# Recognition of Gp44 by a nanobody

Target, Gp44: MDHRLSSRIDAPYSDSEKAEDMRMMRIVLADYTRNGIATMTESEKVTYLSASLLSAYQLIRSVAGDEWVRSWLEAALYDVKNNPCAVEIRKPS

Starting binder, a nanobody (VHH): DVQLQASGGGSVQAGGSLRLSCVASQNIRNAISVGWYRQVPGSQRERVALIQLDDINYAGSVEGRFTISRDNAKNSIYLQMNNLKPEDSAVYYCRAYGPRSYWGQGTQVTVSS

This is the structural model for those sequences.
Amino acid sequence: MDHRLSSRIDAPYSDSEKAEDMRMMRIVLADYTRNGIATMTESEKVTYLSASLLSAYQLIRSVAGDEWVRSWLEAALYDVKNNPCAVEIRKPS
Amino acid sequence: DVQLQASGGGSVQAGGSLRLSCVASQNIRNAISVGWYRQVPGSQRERVALIQLDDINYAGSVEGRFTISRDNAKNSIYLQMNNLKPEDSAVYYCRAYGPRSYWGQGTQVTVSS
Repeated sequence: MDHRLSSRIDAPYSDSEKAEDMRMMRIVLADYTRNGIATMTESEKVTYLSASLLSAYQLIRSVAGDEWVRSWLEAALYDVKNNPCAVEIRKPS
Repeated sequence: DVQLQASGGGSVQAGGSLRLSCVASQNIRNAISVGWYRQVPGSQRERVALIQLDDINYAGSVEGRFTISRDNAKNSIYLQMNNLKPEDSAVYYCRAYGPRSYWGQGTQVTVSS
């Protein structure tokens, strides 16, 4: 059972899996910045991020299958209910 | 799997200073973000200060008064709190994120008039 990116406290998650997820997440966050997210209006940020999320959601279903995605969505819902947001959009200079 | 231990809270008078410390059980150098949050009873935890990649972000209410820093050799993050105000009174929590959240136990900060 592959629960990478899981926020569930009891799921297995090796140190090598954590490192790879963090590496990929740094790349993606940097790409958002490179694409100008910091200079968008609040409405544009929501539209852009929603489109990004919907696209990634369909792609990960294709790559990892719906069972994996269902488990990930359960963990994401738990995280939204229990934790504040962990990242910020960089202020424009 | 990552355990965080927060300390340094206490009682001070308005205008005073405190320094919070948070020690991780393992290397957190590569975490997506590390930082401090605070909570008053009946409210959600709110961001106080965050180190995200190479950037530092503060809540507007603490900017200029609080300074977040870290020491990667000690697996530690710190919050220097200066010019404390009664509205800074809360339980303070440290967090390391990537992509799971790991929380320290809270440390109480109480600022009296």

The site on Gp44 centred on a helix bearing Lys18, Asp21, Met22, Met25 and Arg26. It was flanked by an N-terminal loop running through Tyr13 and a C-terminal stretch from Asn83 to Arg90. Broadly, the binder's CDR1 faced the helix, CDR2 lay along the C-terminal stretch, and CDR3 reached across all three regions. Residues are numbered sequentially along each chain, without an antibody numbering scheme.

All structures and binding outcomes here were computed, and none was tested by experiment. Each trial mutated the best design so far, and its mutations were discarded unless noted.

## The central patch and the N-terminal loop

In trial 1, once Leu50 to Ser and Tyr97 to Val were made, the binder was predicted to grip far more loosely than the starting design. No reliable pose emerged. Both original side chains had rested on target Val87, and Tyr97 also covered Met25 and Ala86, so the smaller replacements may have left this nonpolar patch exposed.

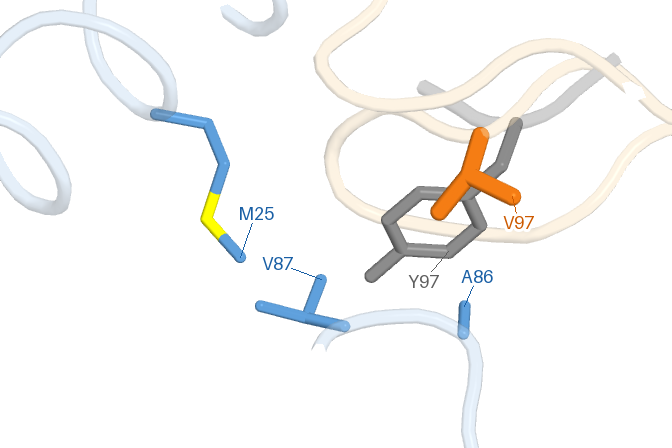
Tyr97 to Val beside target Met25, Ala86 and Val87, with the old side chain gray, the new one orange and target residues blue. These views use one predicted model apiece and draw its polar contacts as dashes; the text follows the consensus of the predictions, so the two can differ.

Introduced in trial 2, Ile32 to Arg, Asn57 to Trp and Arg95 to Ser gave a severely compromised predicted affinity and no dependable placement. Ile32 had lain against target Met22 and Met25, an unpromising setting for a charge. Serine was probably too short to replace Arg95's hydrogen bonds to the target backbone at Pro84 and Cys85.

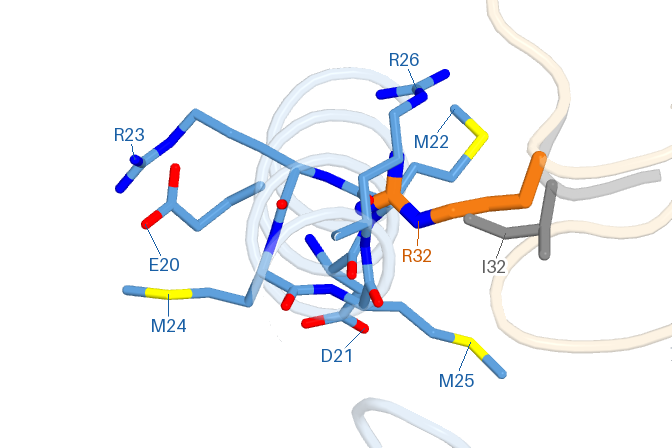
Ile32 to Arg, laid onto the earlier pose, near target Met22, Met25 and Arg26.

With Pro99 to Trp and Arg100 to His in trial 3, what we saw was much looser predicted binding. The complex could not be modelled with confidence. Tryptophan may have crowded the space among target Leu5, Tyr13 and Asp21, while histidine lacked the reach with which Arg100 had bonded to the target backbone at Arg8 and Ala11.

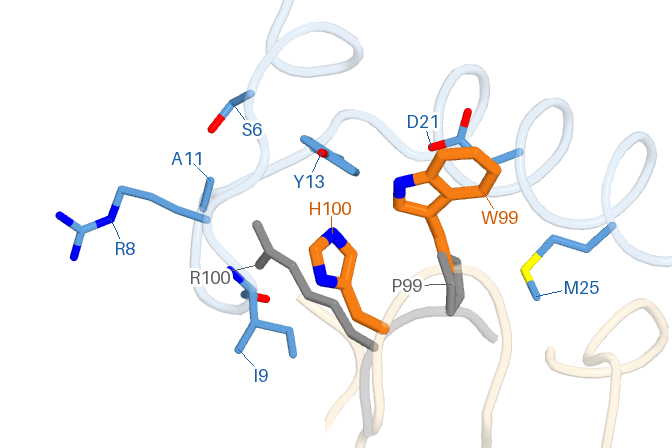
Pro99 to Trp and Arg100 to His near target Arg8, Ala11, Tyr13 and Asp21.

## The helix face and the C-terminal stretch

Once Asn30 to Asp and Leu50 to Asp were made in trial 4, the binder was predicted to grip more tightly than the best design so far. Asp30 kept the old contact with target Met22 and the backbone hydrogen bond to target Arg26. Asp50 traded nonpolar contact with target Val87 for a salt bridge to Arg90, which the binder's Asp55 already engaged. Although binder Ser33 and Tyr37 lost hydrogen bonds, the added charge pairing plausibly outweighed this. Both mutations were carried forward, their separate contributions unknown.

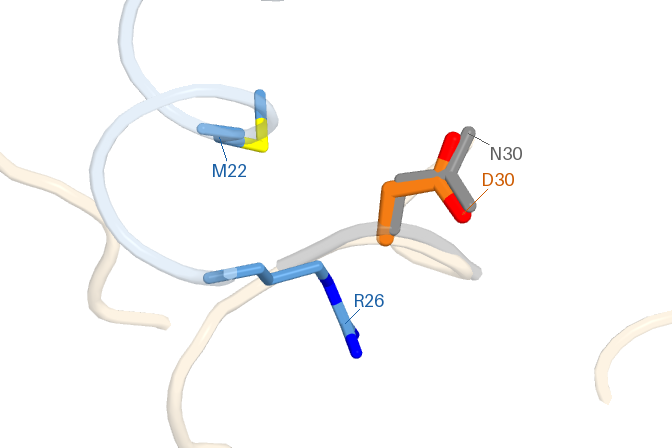
Asn30 to Asp beside target Met22 and Arg26.

In trial 5, Ala31 to Leu, Ile32 to Tyr and Tyr102 to Glu gave a greatly reduced predicted affinity, with no credible pose. Ala31 had bonded through its backbone to target Arg26, and Ile32 had leaned on target Met25. Enlarging both may have pushed CDR1 off the helix. Tyr102 had only grazed the target.

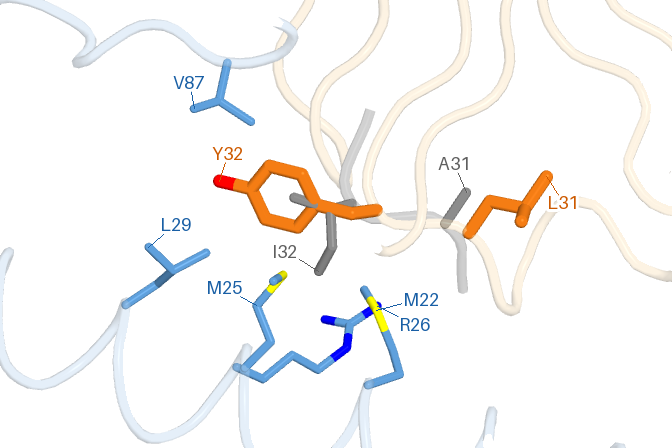
Ala31 to Leu and Ile32 to Tyr near target Met22, Met25 and Arg26.

When trial 6 introduced Ala31 to Leu, Gln52 to Glu and Leu53 to Val, we saw far looser predicted binding and an unresolved placement. Gln52 had hydrogen-bonded to the backbone of target Glu88, and glutamate lacks its amide donor. Valine may also have fallen short of target Arg26 and Leu29, which Leu53 had touched.

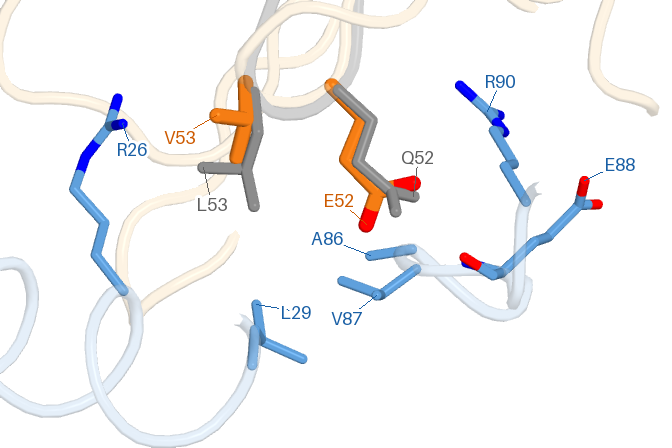
Gln52 to Glu and Leu53 to Val, laid onto the earlier pose, near target Arg26, Leu29, Glu88 and Arg90.

Once Ile32 to Val and Ser101 to Ala were made in trial 7, the predicted grip was far weaker. Val32 still met target Met25 and added Leu29, while position 101 lost only glancing contacts. Binder Asp30, Arg95 and Trp103 lost hydrogen bonds, though Gln26 gained some. The contacts at the mutated positions did not explain so large a drop.

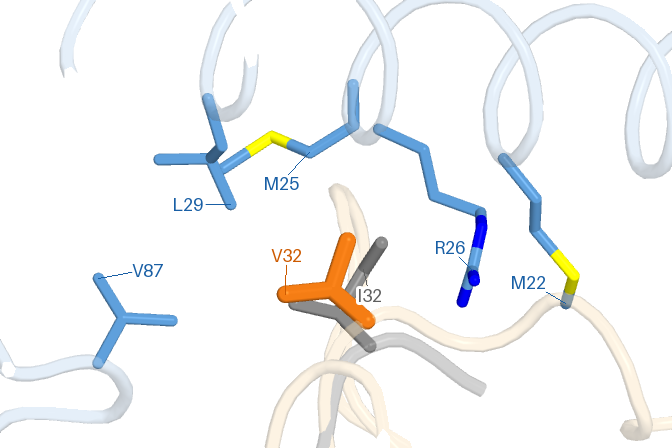
Ile32 to Val near target Met22, Met25 and Leu29.

Introduced in trial 8, Ser33 to Ile and Arg95 to Tyr left predicted affinity badly compromised and the pose uncertain. Ser33 had merely brushed target Ala86, whereas Arg95 had pressed against it and bonded to the backbone of Pro84. A rigid ring probably could not reproduce arginine's flexible reach, and isoleucine may have added crowding.

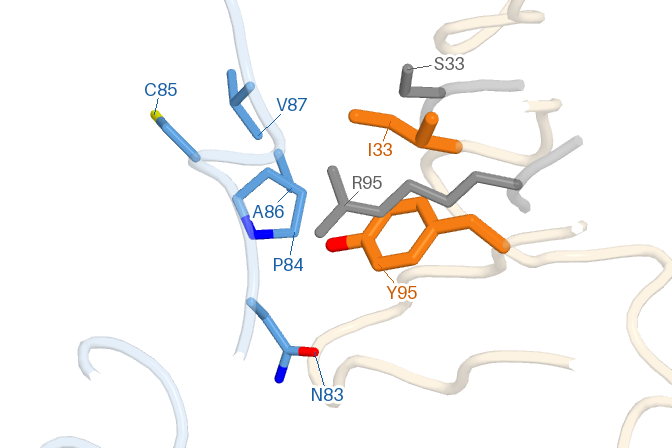
Ser33 to Ile and Arg95 to Tyr near target Pro84, Cys85 and Ala86.

With Gln26 to Asn and Asp30 to Val in trial 9, we saw looser predicted binding. Asn26 gained a hydrogen bond to target Asp15. Val30 stayed against target Met22 but lost the backbone bond to Arg26, perhaps because a branched side chain altered the loop's shape.

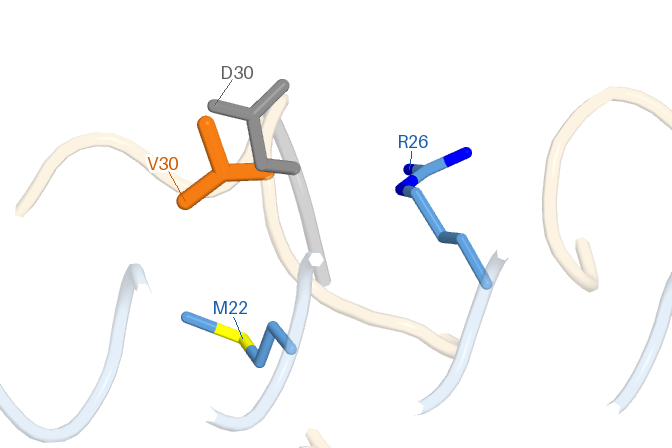
Asp30 to Val beside target Met22 and Arg26.

## The surroundings of target Asp21 and Arg90

Once Ser33 to Glu, Pro99 to Asp and Tyr102 to Phe were made in trial 10, the binder was predicted to hold on much more loosely. Positions 33 and 102 remained marginal, but Asp99 set a negative charge beside target Asp21, a likely source of repulsion. Binder Asp1 also lost its salt bridge to target Lys18, and Tyr97 its contact with target Met25.

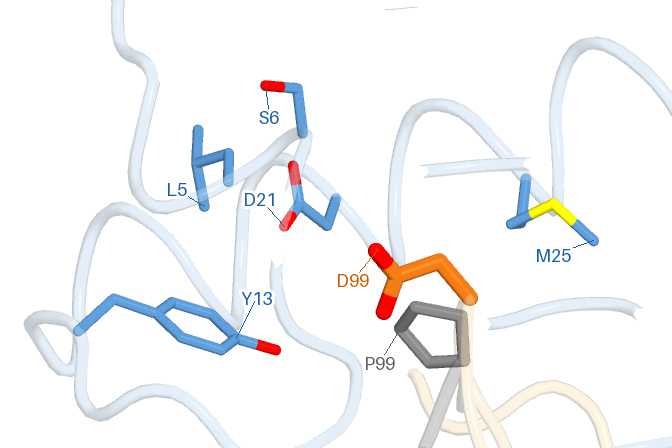
Pro99 to Asp near target Tyr13, Asp21 and Met25.

In trial 11, Gln52 to Gly, Asp55 to Tyr and Arg95 to Tyr gave a sharply lower predicted affinity and no trustworthy complex. The mutations removed the side chains that had bonded to the target backbone at Glu88 and Pro84, along with Asp55's charge pairing with target Arg90. Any of these losses could have mattered.

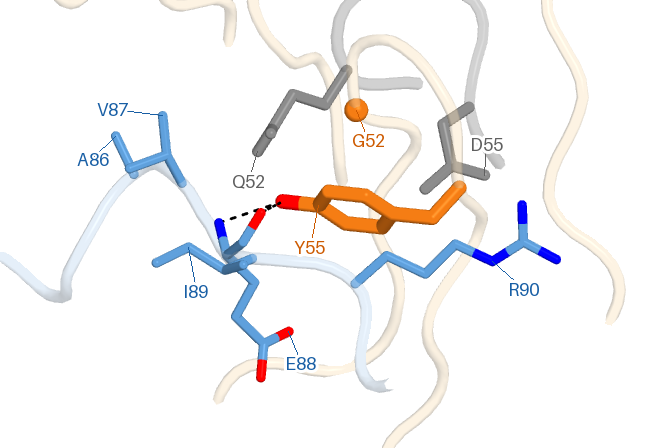
Gln52 to Gly and Asp55 to Tyr near target Val87, Glu88 and Arg90.

When trial 12 introduced Asp30 to Tyr, Asp50 to Leu and Pro99 to Phe, predicted binding was far looser, without a settled pose. Leu50 could not keep the salt bridge to target Arg90. Since the starting design had accommodated that leucine, the new rings near target Met22 and Asp21 probably contributed.

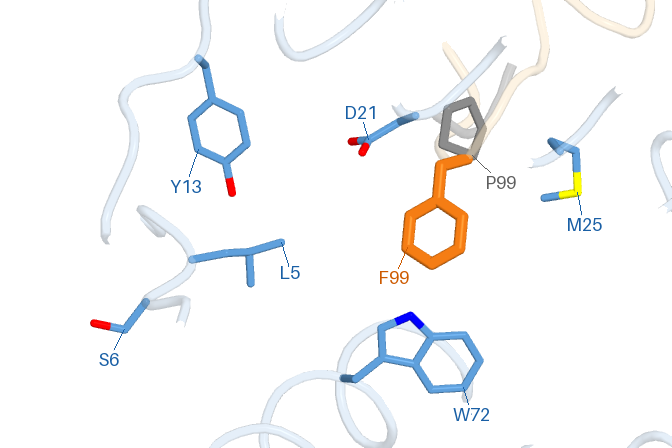
Pro99 to Phe near target Leu5, Tyr13, Asp21 and Met25.

Once Asp30 to Tyr, Ile32 to Pro and Tyr97 to Leu were made in trial 13, the predicted grip weakened greatly and placement became unreliable. Ile32 and Tyr97 had shared target Met25. Proline may have distorted CDR1, while leucine offered less surface to span target Met25, Ala86 and Val87.

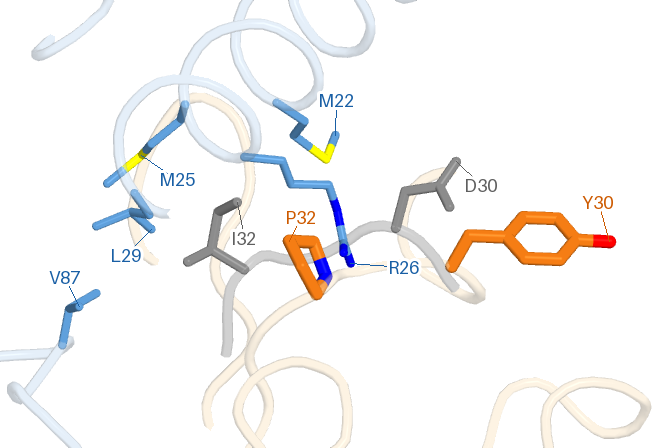
Asp30 to Tyr and Ile32 to Pro, laid onto the earlier pose, near target Met22, Met25 and Arg26.

Introduced in trial 14, Asp30 to Asn, Gln52 to Val and Leu53 to Asp gave a heavily compromised predicted affinity, with no convincing pose. Asn30 had made the same contacts as aspartate earlier, so suspicion fell on CDR2. Val52 had no side-chain donor for the target's Glu88 backbone, and Asp53 brought charge toward nonpolar target Leu29.

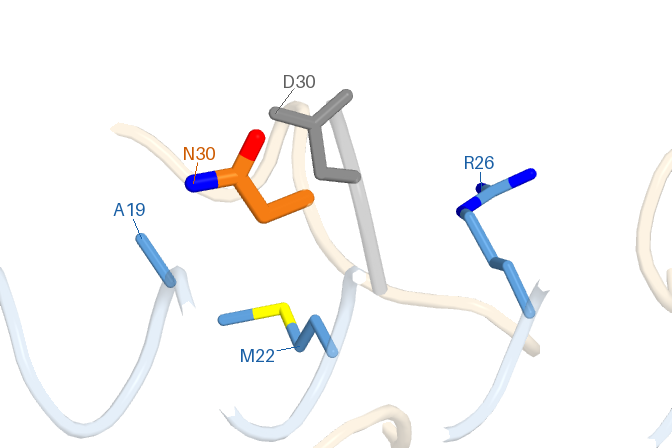
Asp30 to Asn, laid onto the earlier pose, near target Ala19, Met22 and Arg26.

With Gln52 to Arg, Asn57 to Tyr and Ser101 to Gly in trial 15, we saw much looser predicted binding and no well-defined complex. Gln52 and Asn57 had both lain against target Arg90, where another arginine could have been repelled and a tyrosine cramped.

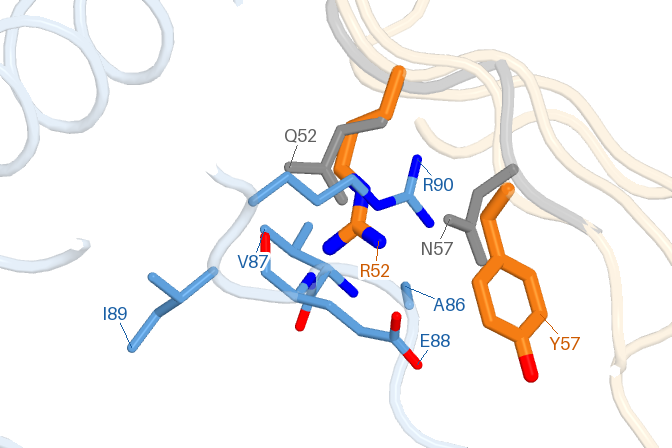
Gln52 to Arg and Asn57 to Tyr near target Val87, Glu88 and Arg90.

## CDR3 and CDR1 along the helix and adjoining loops

Once Arg95 to Ser, Arg100 to Tyr and Ser101 to Ala were made in trial 16, the binder was predicted to grip far more loosely. Neither Ser95 nor Ala101 held a lasting contact. Tyr100 still lay on target Arg4 and Tyr13 but lost the hydrogen bond to Ser6. Removing the like-charge approach to Arg4 apparently did not offset weaker attachment to both target loops.

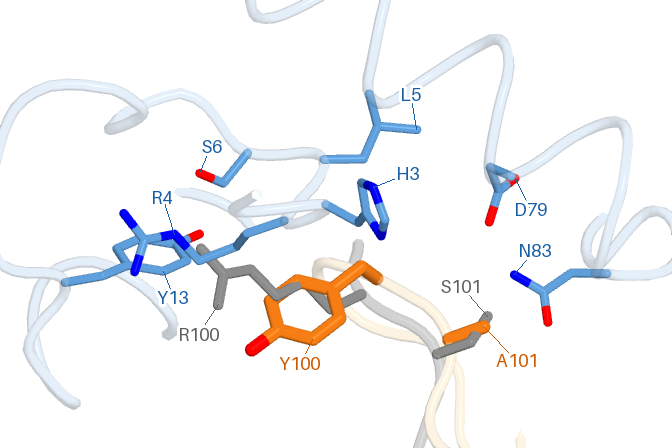
Arg100 to Tyr and Ser101 to Ala near target Arg4, Ser6, Tyr13 and Asn83.

Introduced in trial 17, Ala31 to Thr, Asn57 to Ser and Gly98 to Thr gave an improved predicted affinity. Gly98 had hardly reached target Met22, whereas Thr98 settled against Met22 and Lys18 and bonded through its backbone to Tyr13. Thr31 also met Met22 while keeping its backbone bond to target Arg26, and Ser57 stayed against target Arg90. Fuller coverage of the helix may have outweighed the loss of binder Asp1's salt bridge. All three mutations were carried forward.

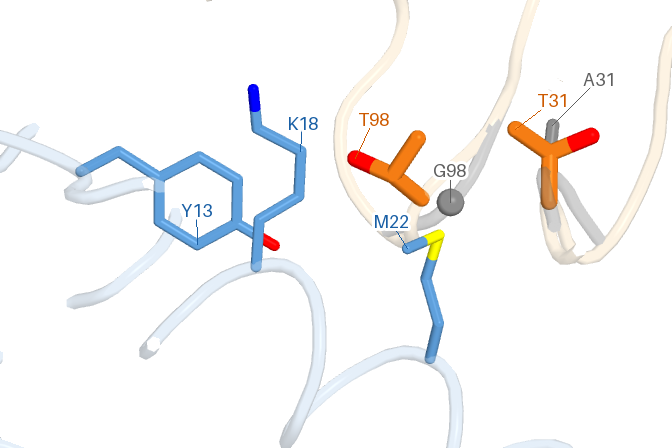
Ala31 to Thr and Gly98 to Thr near target Tyr13, Lys18 and Met22.

When trial 18 introduced Asp50 to Tyr, Pro99 to Arg and Arg100 to Leu, we saw looser predicted binding. Arg99 formed a salt bridge with target Asp21, but the pose shifted. Tyr50 engaged target Glu88 in place of Arg90, Leu100 gave up the bonds to the target backbone at Arg8 and Ala11, and Thr31 lost its helix contacts. The new charge pair seemingly could not repay these losses.

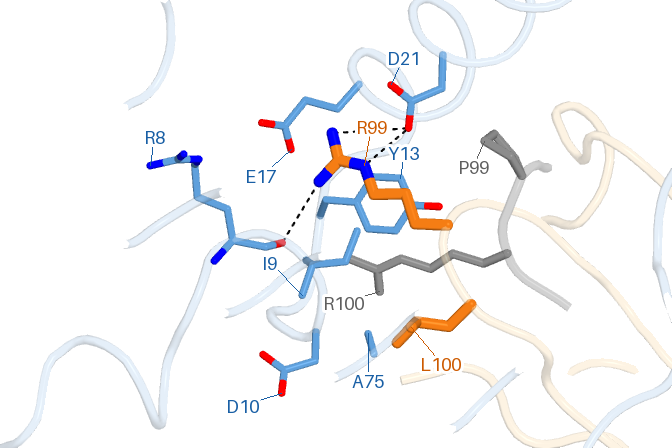
Pro99 to Arg and Arg100 to Leu near target Arg8, Asp10, Tyr13 and Asp21.

Once Arg29 to Met, Thr31 to Ala and Thr98 to Met were made in trial 19, the binder was predicted to grip more tightly than the best design so far. Met98 retained contact with target Met22, though not Tyr13 or Lys18. Ala31 left Met22 but kept its backbone bond, and binder Asp1 regained its salt bridge to target Lys18. Met29 only skimmed target Arg26, as the arginine had, but removed a nearby like charge. That relief and methionine's nonpolar fit may have helped, although the contacts did not settle the cause. All three mutations were kept.

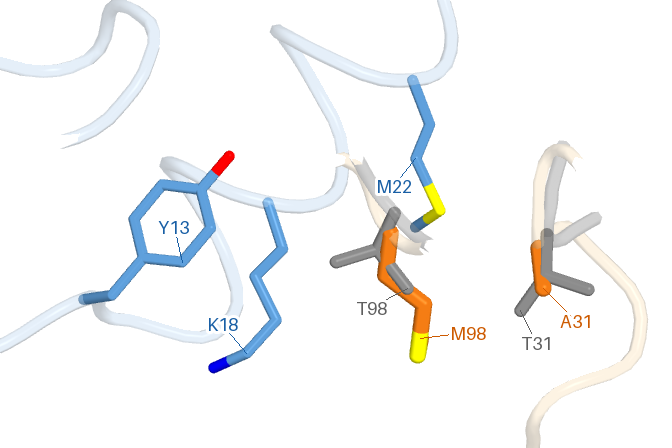
Thr31 to Ala and Thr98 to Met near target Tyr13, Lys18 and Met22.

## What Gp44 asked of a binder

The design from trial 19 was the best overall, with a confidently modelled interface and far better predicted binding than the start. Its net mutations were Arg29 to Met, Asn30 to Asp, Leu50 to Asp, Asn57 to Ser and Gly98 to Met.

Final binder: DVQLQASGGGSVQAGGSLRLSCVASQNIMDAISVGWYRQVPGSQRERVADIQLDDISYAGSVEGRFTISRDNAKNSIYLQMNNLKPEDSAVYYCRAYMPRSYWGQGTQVTVSS

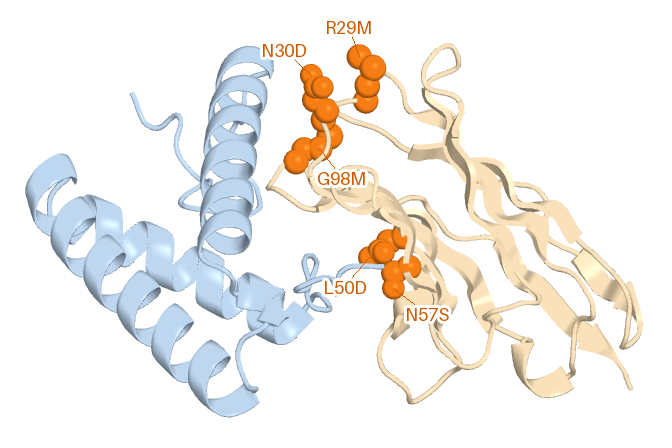
The final complex, with the target pale blue, the binder pale orange and side chains that differ from the start as orange spheres.

Because mutations always came in groups, the preferences at single positions remained inferences. The predictions favored nonpolar cover for target Met22, Met25, Leu29 and Val87, supplied by binder Ile32, Leu53, the Tyr97 ring and a side chain such as methionine at 98. Around target Arg90 they favored acidic residues at binder positions 50 and 55, with Gln52 bonding to the nearby target backbone. They also favored long arginine donors at 95 and 100 for the backbone of the target's loops, a compact proline at 99, and small residues at 30 and 31 that preserved backbone bonds to target Arg26.

The predictions argued against bulky rings at binder positions 30, 32 and 99, negative charge beside target Asp21, added positive charge beside target Arg90, and any shortening of the side chains at 52, 95 and 97.